The target is a lipoyl-binding domain-containing protein from Bacillota bacterium.

Target sequence, possibly one domain of the protein: MKIKPRFVELKVPLLTGDETLMTVGEWLVTVGDPVEIDQDLVELIFDDETFRLPSPLDGVLVAIETETGLMVEPGQVLAILEMY

Starting antibody Fv, numbered sequentially along each chain: VH: EVKLHQSGAELVNPGASVKISCKAPGYSSTYFIMEWVKQRPGHGLEWIGEIDSSDGETNYNEKFKDKATFTADTSSNTAYMQLSSLTSDDSAVYYCAKNRMTYWGQGTTVTVSS VL: DIELTQSPSSMYASLGERVTITCKASQDIDNYLNWFQQKPGKSPKTLIYHANKLMDGVPSRFSGSGSGQDYSLIISSLEFEDMGIYYCLQNDYMPMTFGGGTKLELK

Structure prediction before any mutation:
């Protein structure tokens, strides 16, 4: 039986236990790019500080769900990754 | 370096059950697909099956469907494999491996007494 | 089930030698092939995933090549610490399956 593709949501992390809004900064990869576990994919801006959010897996960036400049909250989907 | 930590060695009686745990690092994403692998001299390596932490979906190698049961606890980043109705053929080293077998645990030796 | 045939089953090689280990699948597995190393009494260590992608921390002397049914692990210049058993595994079809291994020993 052929192994089905596994799609994983890249989500805004909960940084402090509080619900805090962040802004999506620069995307460091483009849809269709291969990604590796721990590779930085996107910047999140909080209180004038920038955090780089790493990939949870080895695979491919399939879609960007939240573009640069938008405000986001913890748990919000930023992108869709395919594991491989 | 991503390292998975497995529970310790087990010495058990025939007919008993054992539950092996496999914990992923706490600083990683809580999402994982955990694969389970059996290794014995003379039998090579055998894929037992897998569990997807996002929805609890399992896939078992037909050879092990009546032997192994997988569960996962996403709050602790831990996957479990229970082996039931143990016989001497179940004596082996068991590995967990994350995400289509790219990251491996240290192994758990199960010895079924004769 | 997909059968993976590794060649050779064992070999001797000298330090600095180029080593090639092959893995042939019984059908096309579309680069869903990993290589891992296992030393006696130790857990497996993945070297290559998706046929040709090098794991972080693995020396650049290791590389993978191939496609379809035919895959190779290459060590460009053998080092003392490279002794051990090398396995391929495929993750394109369930059940996932393993090659029989290649034992690499120093001459």
């Amino acid at each position: 039986m052929k192994i089905k593709p596994r799609f994983v949501e890249l989500k805004v992390p909960l940084l402090t236990g509080d619900e805090t809004l962040m802004t999506v900064g620069e995307w460091l990869v483009t849809v269709g790019d291969p990604v590796e576990i721990d590779q930085d994919l996107v910047e999140l801006i909080f209180d004038d500080e920038t955090f780089r959010l790493p990939s949870p897996l080895d695979g491919v960036l399939v879609a960007i769900e939240t573009e640069t400049g938008l405000m986001v909250e913890p748990g919000q989907v930023l992108a869709i990754l395919e594991m491989y | 370096e991503v390292k998975l930590h497995q529970s310790g060695a087990e010495l058990v009686n025939p007919g008993a059950s054992v539950k092996i745990s496999c914990k992923a690092p706490g600083y990683s994403s809580t999402y994982f697909i955990m694969e389970w692998v059996k290794q014995r001299p003379g039998h090579g390596l055998e894929w037992i099956g897998e569990i997807d932490s996002s929805d609890g979906e399992t896939n078992y190698n037909e050879k092990f469907k009546d032997k192994a049961t997988f569960t996962a606890d996403t709050s602790s980043n831990t996957a479990y494999m229970q082996l039931s109705s143990l016989t001497s053929d179940d004596s082996a080293v068991y590995y967990c491996a994350k995400n289509r077998m790219t990251y491996w645990g240290q192994g758990t030796t199960v010895t079924v007494s004769s | 089930d997909i059968e993976l045939t590794q060649s050779p089953s064992s070999m001797y090689a000298s330090l600095g030698e180029r080593v090639t280990i092959t893995c042939k699948a019984s059908q096309d597995i579309d680069n869903y092939l990993n290589w891992f190393q296992q030393k006696p009494g130790k857990s497996p260590k993945t070297l290559i995933y998706h046929a040709n992608k090098l794991m972080d921390g693995v020396p650049s002397r290791f590389s993978g090549s191939g496609s379809g049914q035919d895959y190779s692990l290459i060590i460009s210049s053998l080092e003392f610490e490279d002794m051990g058993i090398y396995y391929c595994l495929q993750n394109d079809y369930m059940p996932m399956t393993f090659g029989g291994g290649t034992k690499l020993e120093l001459k």

The structures here are computed rather than measured, so read every effect on binding as a prediction.

Round 1: What does heavy-chain N99K do in CDR-H3?

Prediction: The variant is expected to be a far stronger binder, and it becomes the incumbent, the design that the next edit builds on. The starting antibody cannot be placed reliably on the target. With lysine, a defined complex appears, in which heavy-chain K99 rests against target D58 and Y84. Its long, positively charged side chain plausibly suits a site that pairs an acid with an aromatic ring.

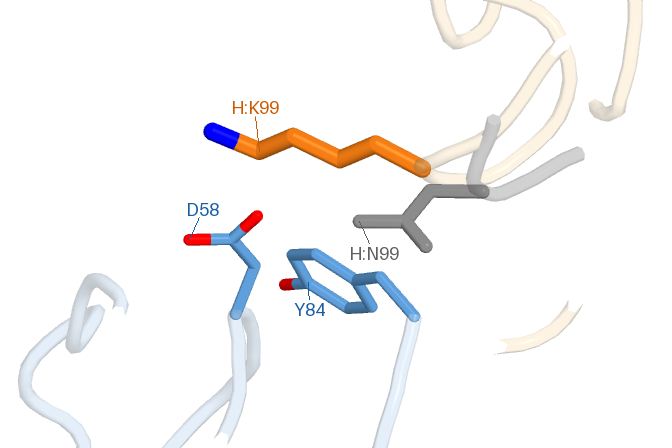
Heavy-chain N99K beside target D58 and Y84, with the old binder laid onto the new pose, the old side chain in gray, the new one in orange and target residues in blue. These views use one predicted model apiece and draw its polar contacts as dashes; the text counts only contacts that most of the models share.

Round 2: How does heavy-chain G26R fare in CDR-H1?

Prediction: It is predicted to bind more weakly than the incumbent, so glycine stays. Glycine only grazes target I37 and D38, whereas arginine lies against I37 and forms a salt bridge with D38. Next door, however, heavy-chain Y27 loses both its backbone hydrogen bond and its packing with target D38. Adding a side chain here may disturb how the loop sits.

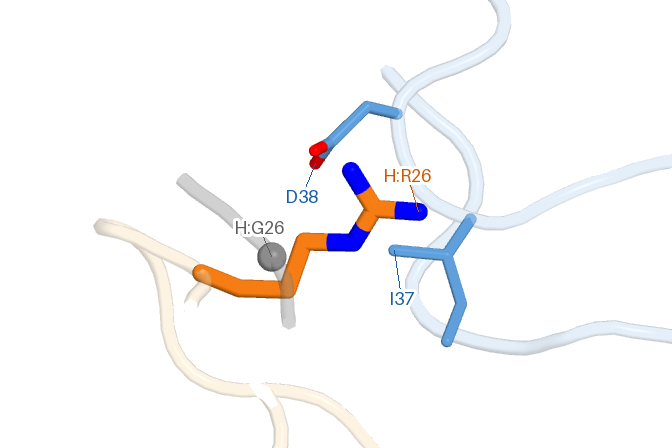
Heavy-chain G26R with target I37 and D38.

Round 3: What happens with light-chain N91E in CDR-L3?

Prediction: A weaker binder is expected, and the edit is dropped. Both side chains make only marginal contact with target I3. The differences appear across the antibody, where heavy-chain R100 loses its salt bridge to target E82 and heavy-chain Y27 stops packing against target D38. The added charge may act indirectly, by shifting the fit.

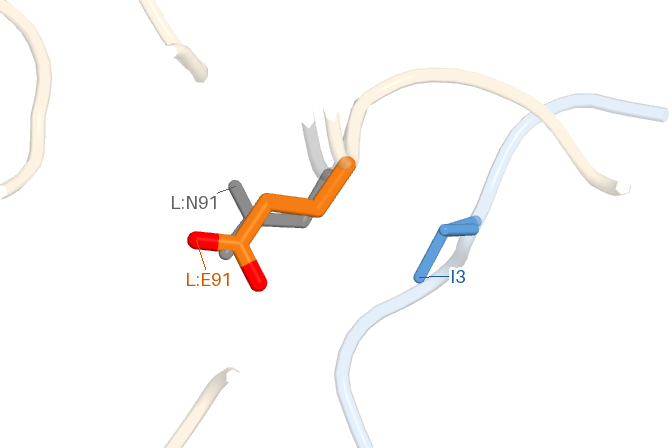
Light-chain N91E near target I3.

Round 4: What does an aromatic ring do in CDR-H3, with heavy-chain K99F?

Prediction: This variant is predicted to bind far more weakly, so lysine is retained. Where lysine sits against target D58 and Y84, phenylalanine leaves the antibody without a dependable binding orientation. Asparagine has the same problem, which suggests that the site favors positive charge, flexible reach or both.

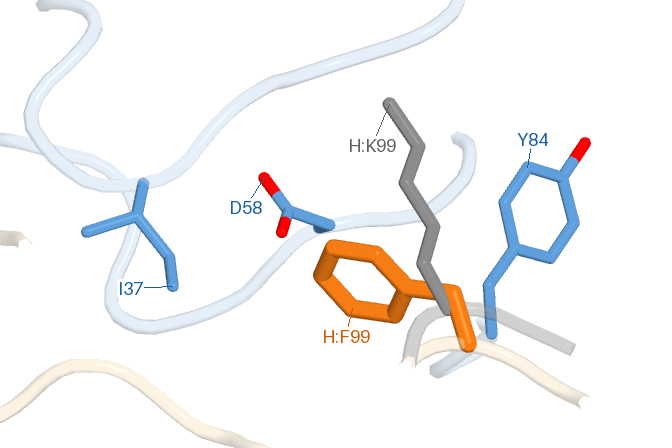
Heavy-chain K99F laid onto the earlier design's pose, with target I37, D58 and Y84.

Round 5: What follows from removing a charge in CDR-H2, with heavy-chain D52N?

Prediction: The design is predicted to bind more tightly and takes over as the incumbent. Aspartate packs against target R6 and forms a salt bridge with it. Asparagine instead settles against target M83, as does nearby heavy-chain S54. Meanwhile, heavy-chain E57 loses its own bridge to target R6, and heavy-chain Y27 loses packing with target D38. A small, neutral amide beside the methionine seems to be worth more than the contacts given up.

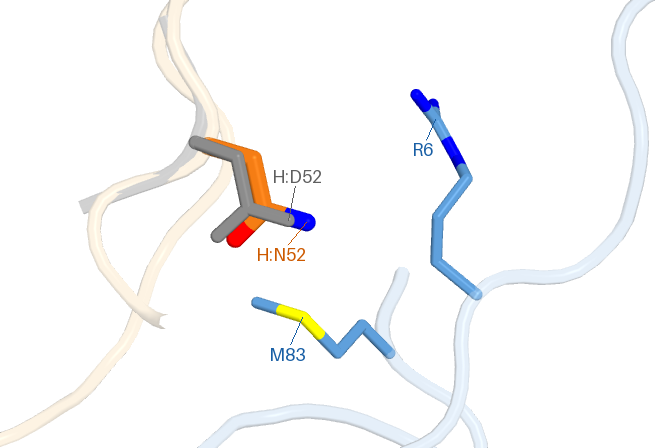
Heavy-chain D52N with target R6 and M83.

Round 6: How does a larger ring behave in CDR-H1, with heavy-chain Y31W?

Prediction: Binding is expected to be about the same, and tyrosine stays. Either ring lies against target V8 and P56, and the backbone-to-backbone hydrogen bond with P56 survives. Heavy-chain S54 loses its packing with target M83, with little apparent consequence.

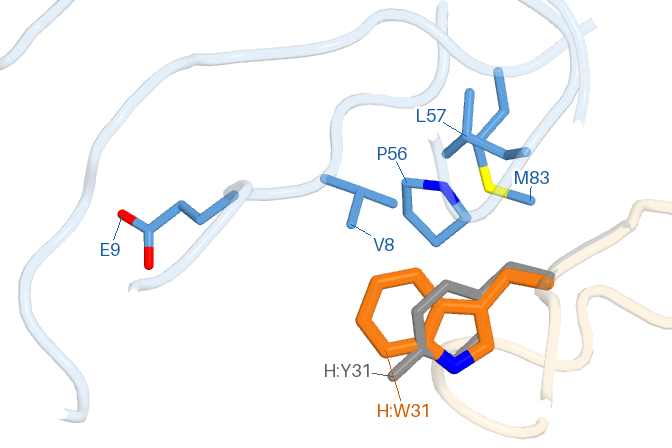
Heavy-chain Y31W among target V8, E9, P56, L57 and M83.

Round 7: What is the effect of heavy-chain S54R in CDR-H2?

Prediction: The result is expected to be a much weaker binder and is set aside. Serine fits against target M83 in the incumbent, but with arginine the complex can no longer be modeled with confidence. Its bulk or charge may be hard to accommodate, though there are no reliable contacts to show which.

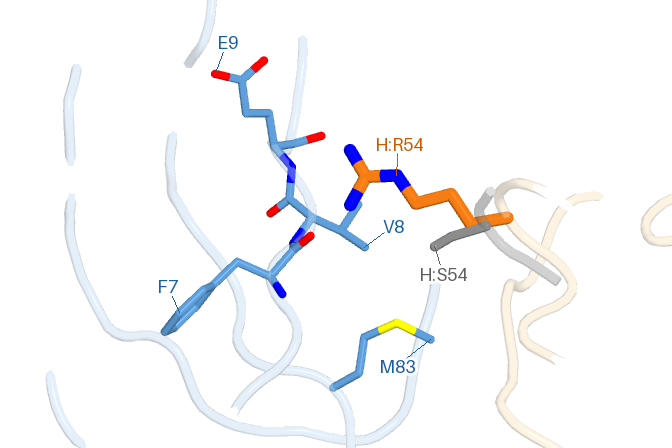
Heavy-chain S54R laid onto the earlier design's pose, with target F7, V8, E9 and M83.

Round 8: Where does heavy-chain Y27L, in CDR-H1, leave the design?

Prediction: Predicted binding is essentially unchanged, so the incumbent stands. Tyrosine at this stage only brushes target D38, and leucine does likewise, suggesting that the ring contributes little. Heavy-chain S54 again loses its packing with target M83.

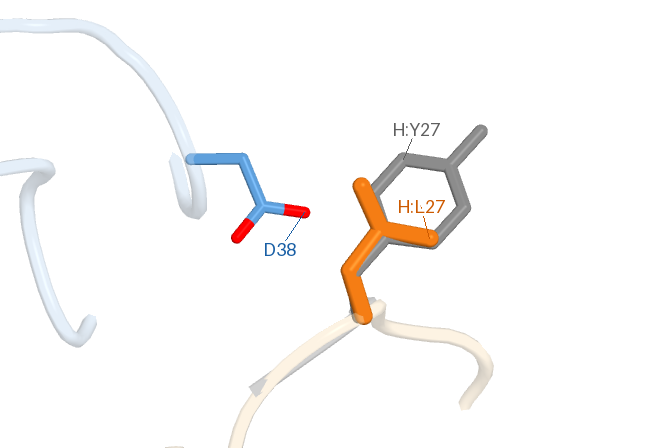
Heavy-chain Y27L next to target D38.

Round 9: What about heavy-chain Y27R at the same position?

Prediction: This is expected to be a stronger binder, and the edit joins heavy-chain D52N/N99K in the incumbent. A glancing contact with target D38 becomes a backbone hydrogen bond, although heavy-chain S54 no longer packs against target M83. Since leucine makes no difference, positive charge near the acidic target residue may be what helps, but the model shows no salt bridge.

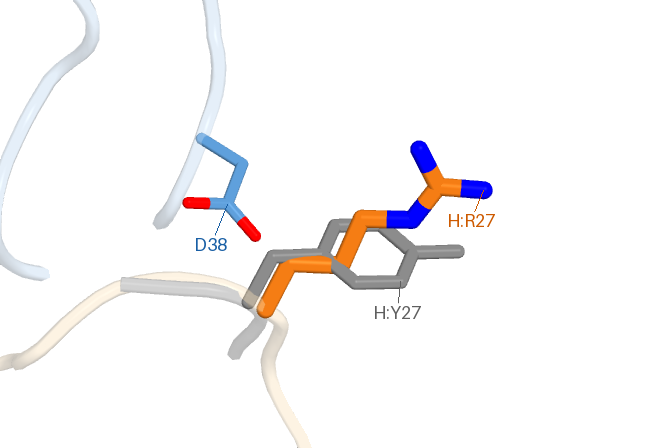
Heavy-chain Y27R next to target D38.

Round 10: What does adding a hydroxyl do in CDR-H1, with heavy-chain F32Y?

Prediction: The variant is predicted to bind about as tightly as the incumbent and is not carried forward. Both rings only skim target M83, and the hydroxyl finds no new partner on the target. Heavy-chain R27 picks up packing with target D38 without changing the outcome.

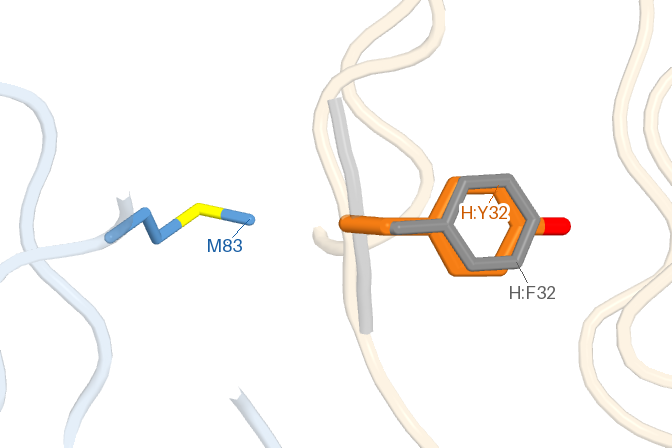
Heavy-chain F32Y near target M83.

Round 11: How does CDR-H3 respond to heavy-chain K98F?

Prediction: Little change in binding is expected, and lysine remains. Its salt bridge with target D58 gives way to faint contacts between phenylalanine and target I37 and D58, while heavy-chain R27 gains packing with target D38. Either the bridge contributes little or the new contacts offset its loss.

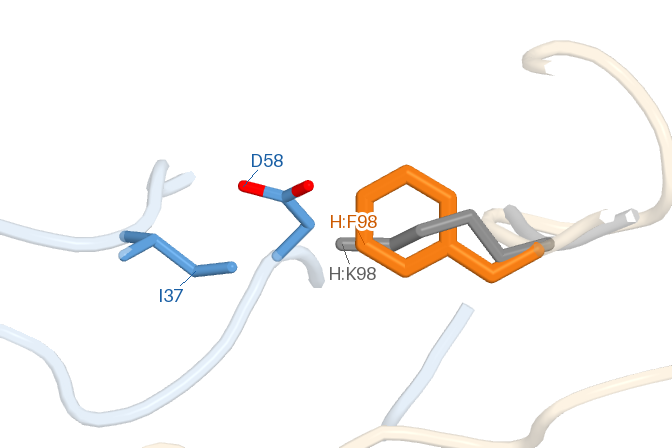
Heavy-chain K98F with target I37 and D58.

Round 12: What does a positive charge do in CDR-H2, with heavy-chain N52K?

Prediction: The antibody is predicted to bind much more weakly, so asparagine is kept. Lysine gives up the packing against target M83 and makes only slight contact with target R6 and F7. It may be too long for the space asparagine fills, and the target's arginine may repel it.

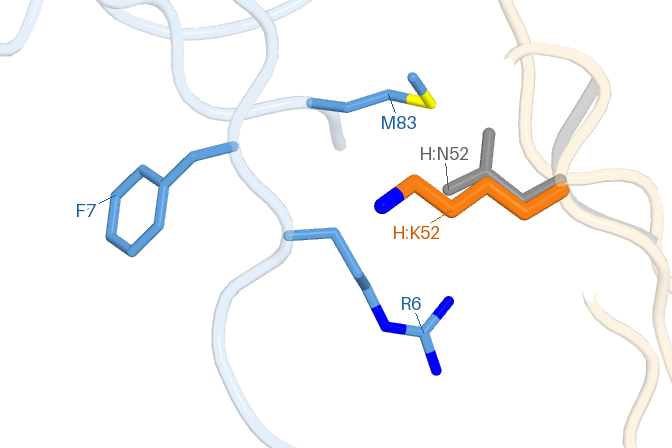
Heavy-chain N52K with target R6, F7 and M83.

Round 13: What comes of heavy-chain Y31L in CDR-H1?

Prediction: A comparable binder is expected, leaving the incumbent in place. Leucine keeps the packing against target V8 and the backbone hydrogen bond with target P56, but neither it nor heavy-chain T30 packs against that proline. Heavy-chain R27 and S54 gain packing with target D38 and M83, respectively. Tyrosine, tryptophan and leucine may be interchangeable here because all three cover the valine and preserve the backbone bond.

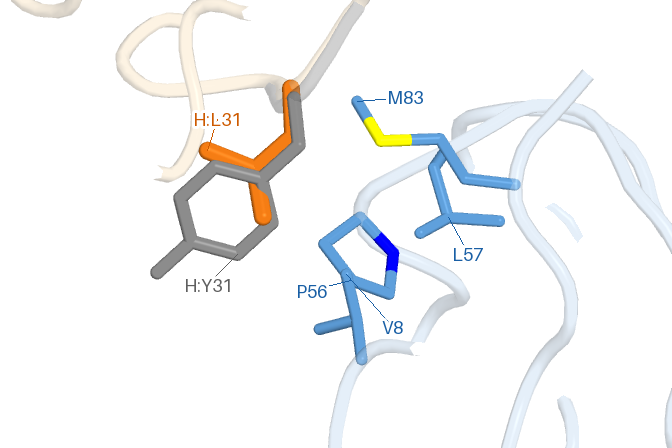
Heavy-chain Y31L among target V8, P56, L57 and M83.

Round 14: How does light-chain M96L play out in CDR-L3?

Prediction: Predicted binding holds roughly steady, and methionine stays. Methionine rests against target I3, while the shorter, branched leucine hardly reaches it. This particular contact appears able to loosen at little cost.

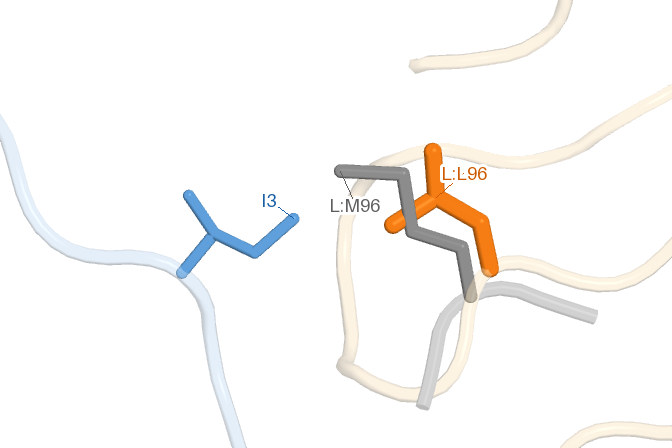
Light-chain M96L beside target I3.

Round 15: What does a branched side chain do in CDR-H1, with heavy-chain G26I?

Prediction: A far weaker binder is expected, and the edit is discarded. Glycine lightly touches target D38, whereas isoleucine packs against target I37. No contact is lost elsewhere, so the contacts alone do not explain the drop. With arginine also disfavored here, the loop may depend on glycine's small size or backbone freedom.

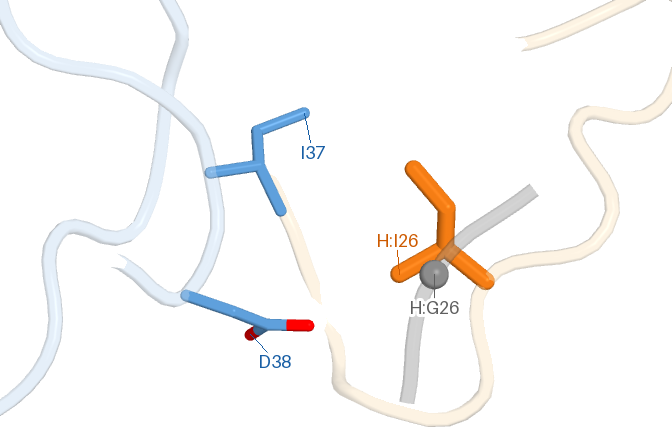
Heavy-chain G26I with target I37 and D38.

Round 16: How does a hydrophobic residue fare in CDR-H2, with heavy-chain N52I?

Prediction: It is predicted to bind more weakly, so the incumbent is unchanged. Isoleucine packs against target R6 in place of M83, and heavy-chain E57 regains its salt bridge with that arginine. This resembles the arrangement with aspartate, suggesting that these contacts do not make up for asparagine's fit beside the methionine.

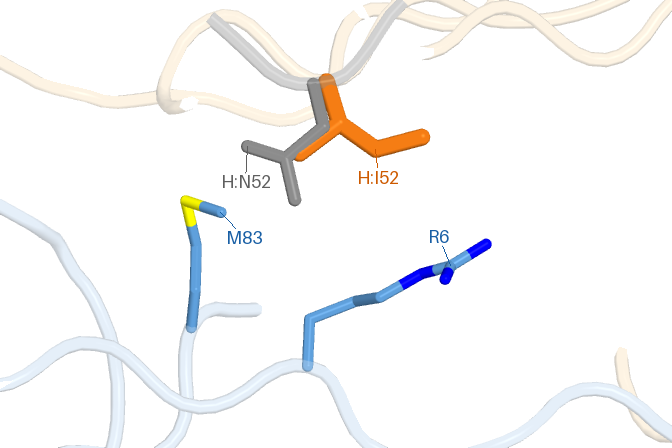
Heavy-chain N52I with target R6 and M83.

Round 17: And what about an aromatic residue there, with heavy-chain N52Y?

Prediction: This variant is expected to be a much weaker binder, and asparagine stays. Tyrosine keeps contact with target M83 and also packs against target R6, but its neighbors rearrange. Heavy-chain D55 and E57 gain salt bridges to target R6 while heavy-chain E50 loses its own, and heavy-chain I33 trades packing with target R6 for Y84. The large ring probably disrupts a better arrangement, despite the added contacts.

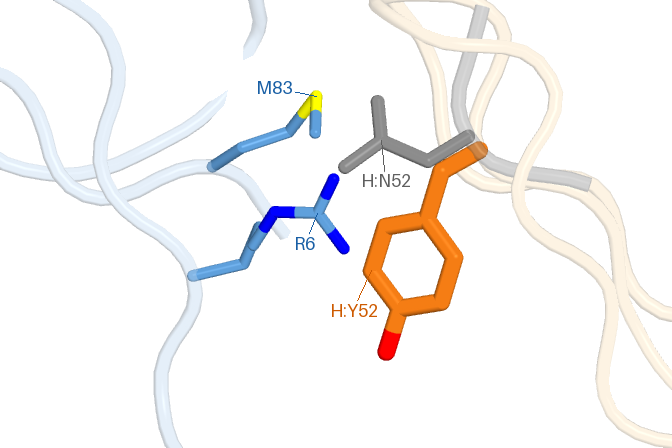
Heavy-chain N52Y with target R6 and M83.

The best design overall is the incumbent from round 9, carrying heavy-chain Y27R/D52N/N99K. It is predicted to bind far more tightly than the starting antibody, and its interface is modeled with confidence.

Final sequence: VH: EVKLHQSGAELVNPGASVKISCKAPGRSSTYFIMEWVKQRPGHGLEWIGEINSSDGETNYNEKFKDKATFTADTSSNTAYMQLSSLTSDDSAVYYCAKKRMTYWGQGTTVTVSS VL: DIELTQSPSSMYASLGERVTITCKASQDIDNYLNWFQQKPGKSPKTLIYHANKLMDGVPSRFSGSGSGQDYSLIISSLEFEDMGIYYCLQNDYMPMTFGGGTKLELK

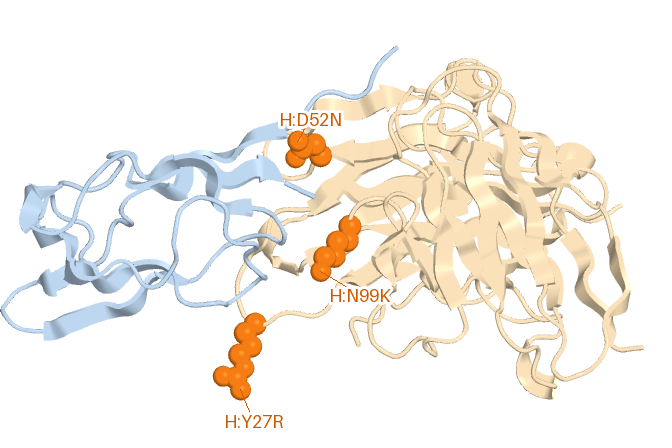
The whole final complex, with the target in pale blue, the binder in pale orange and the side chains of heavy-chain Y27R/D52N/N99K as orange spheres.

So what does this target want from a binder? The predictions favor positive side chains facing its acidic residues. The clearest case is heavy-chain K99, against target D58 and Y84. Beside it, heavy-chain R100 bridges to target E82 and heavy-chain K98 to target D58, though phenylalanine can stand in for that lysine. In CDR-H1, arginine is favored at heavy-chain position 27, where it and heavy-chain S28 hydrogen-bond to target D38.

Near target M83, the preference is for a small, neutral, polar residue at heavy-chain position 52, with target R6 left to heavy-chain E50 and I33. Heavy-chain position 31 accepts an aromatic residue or leucine against target V8, along with a backbone bond to target P56. Light-chain D92, Y93, M94 and M96 hold the target's first three residues through backbone bonds, packing and a salt bridge, although only the last of these four is tested.

The predictions argue against replacing heavy-chain G26, putting arginine at heavy-chain 54, using phenylalanine or asparagine at heavy-chain 99, or placing glutamate at light-chain 91. They also disfavor charged, branched or bulky residues at heavy-chain 52, even when those bring extra salt bridges.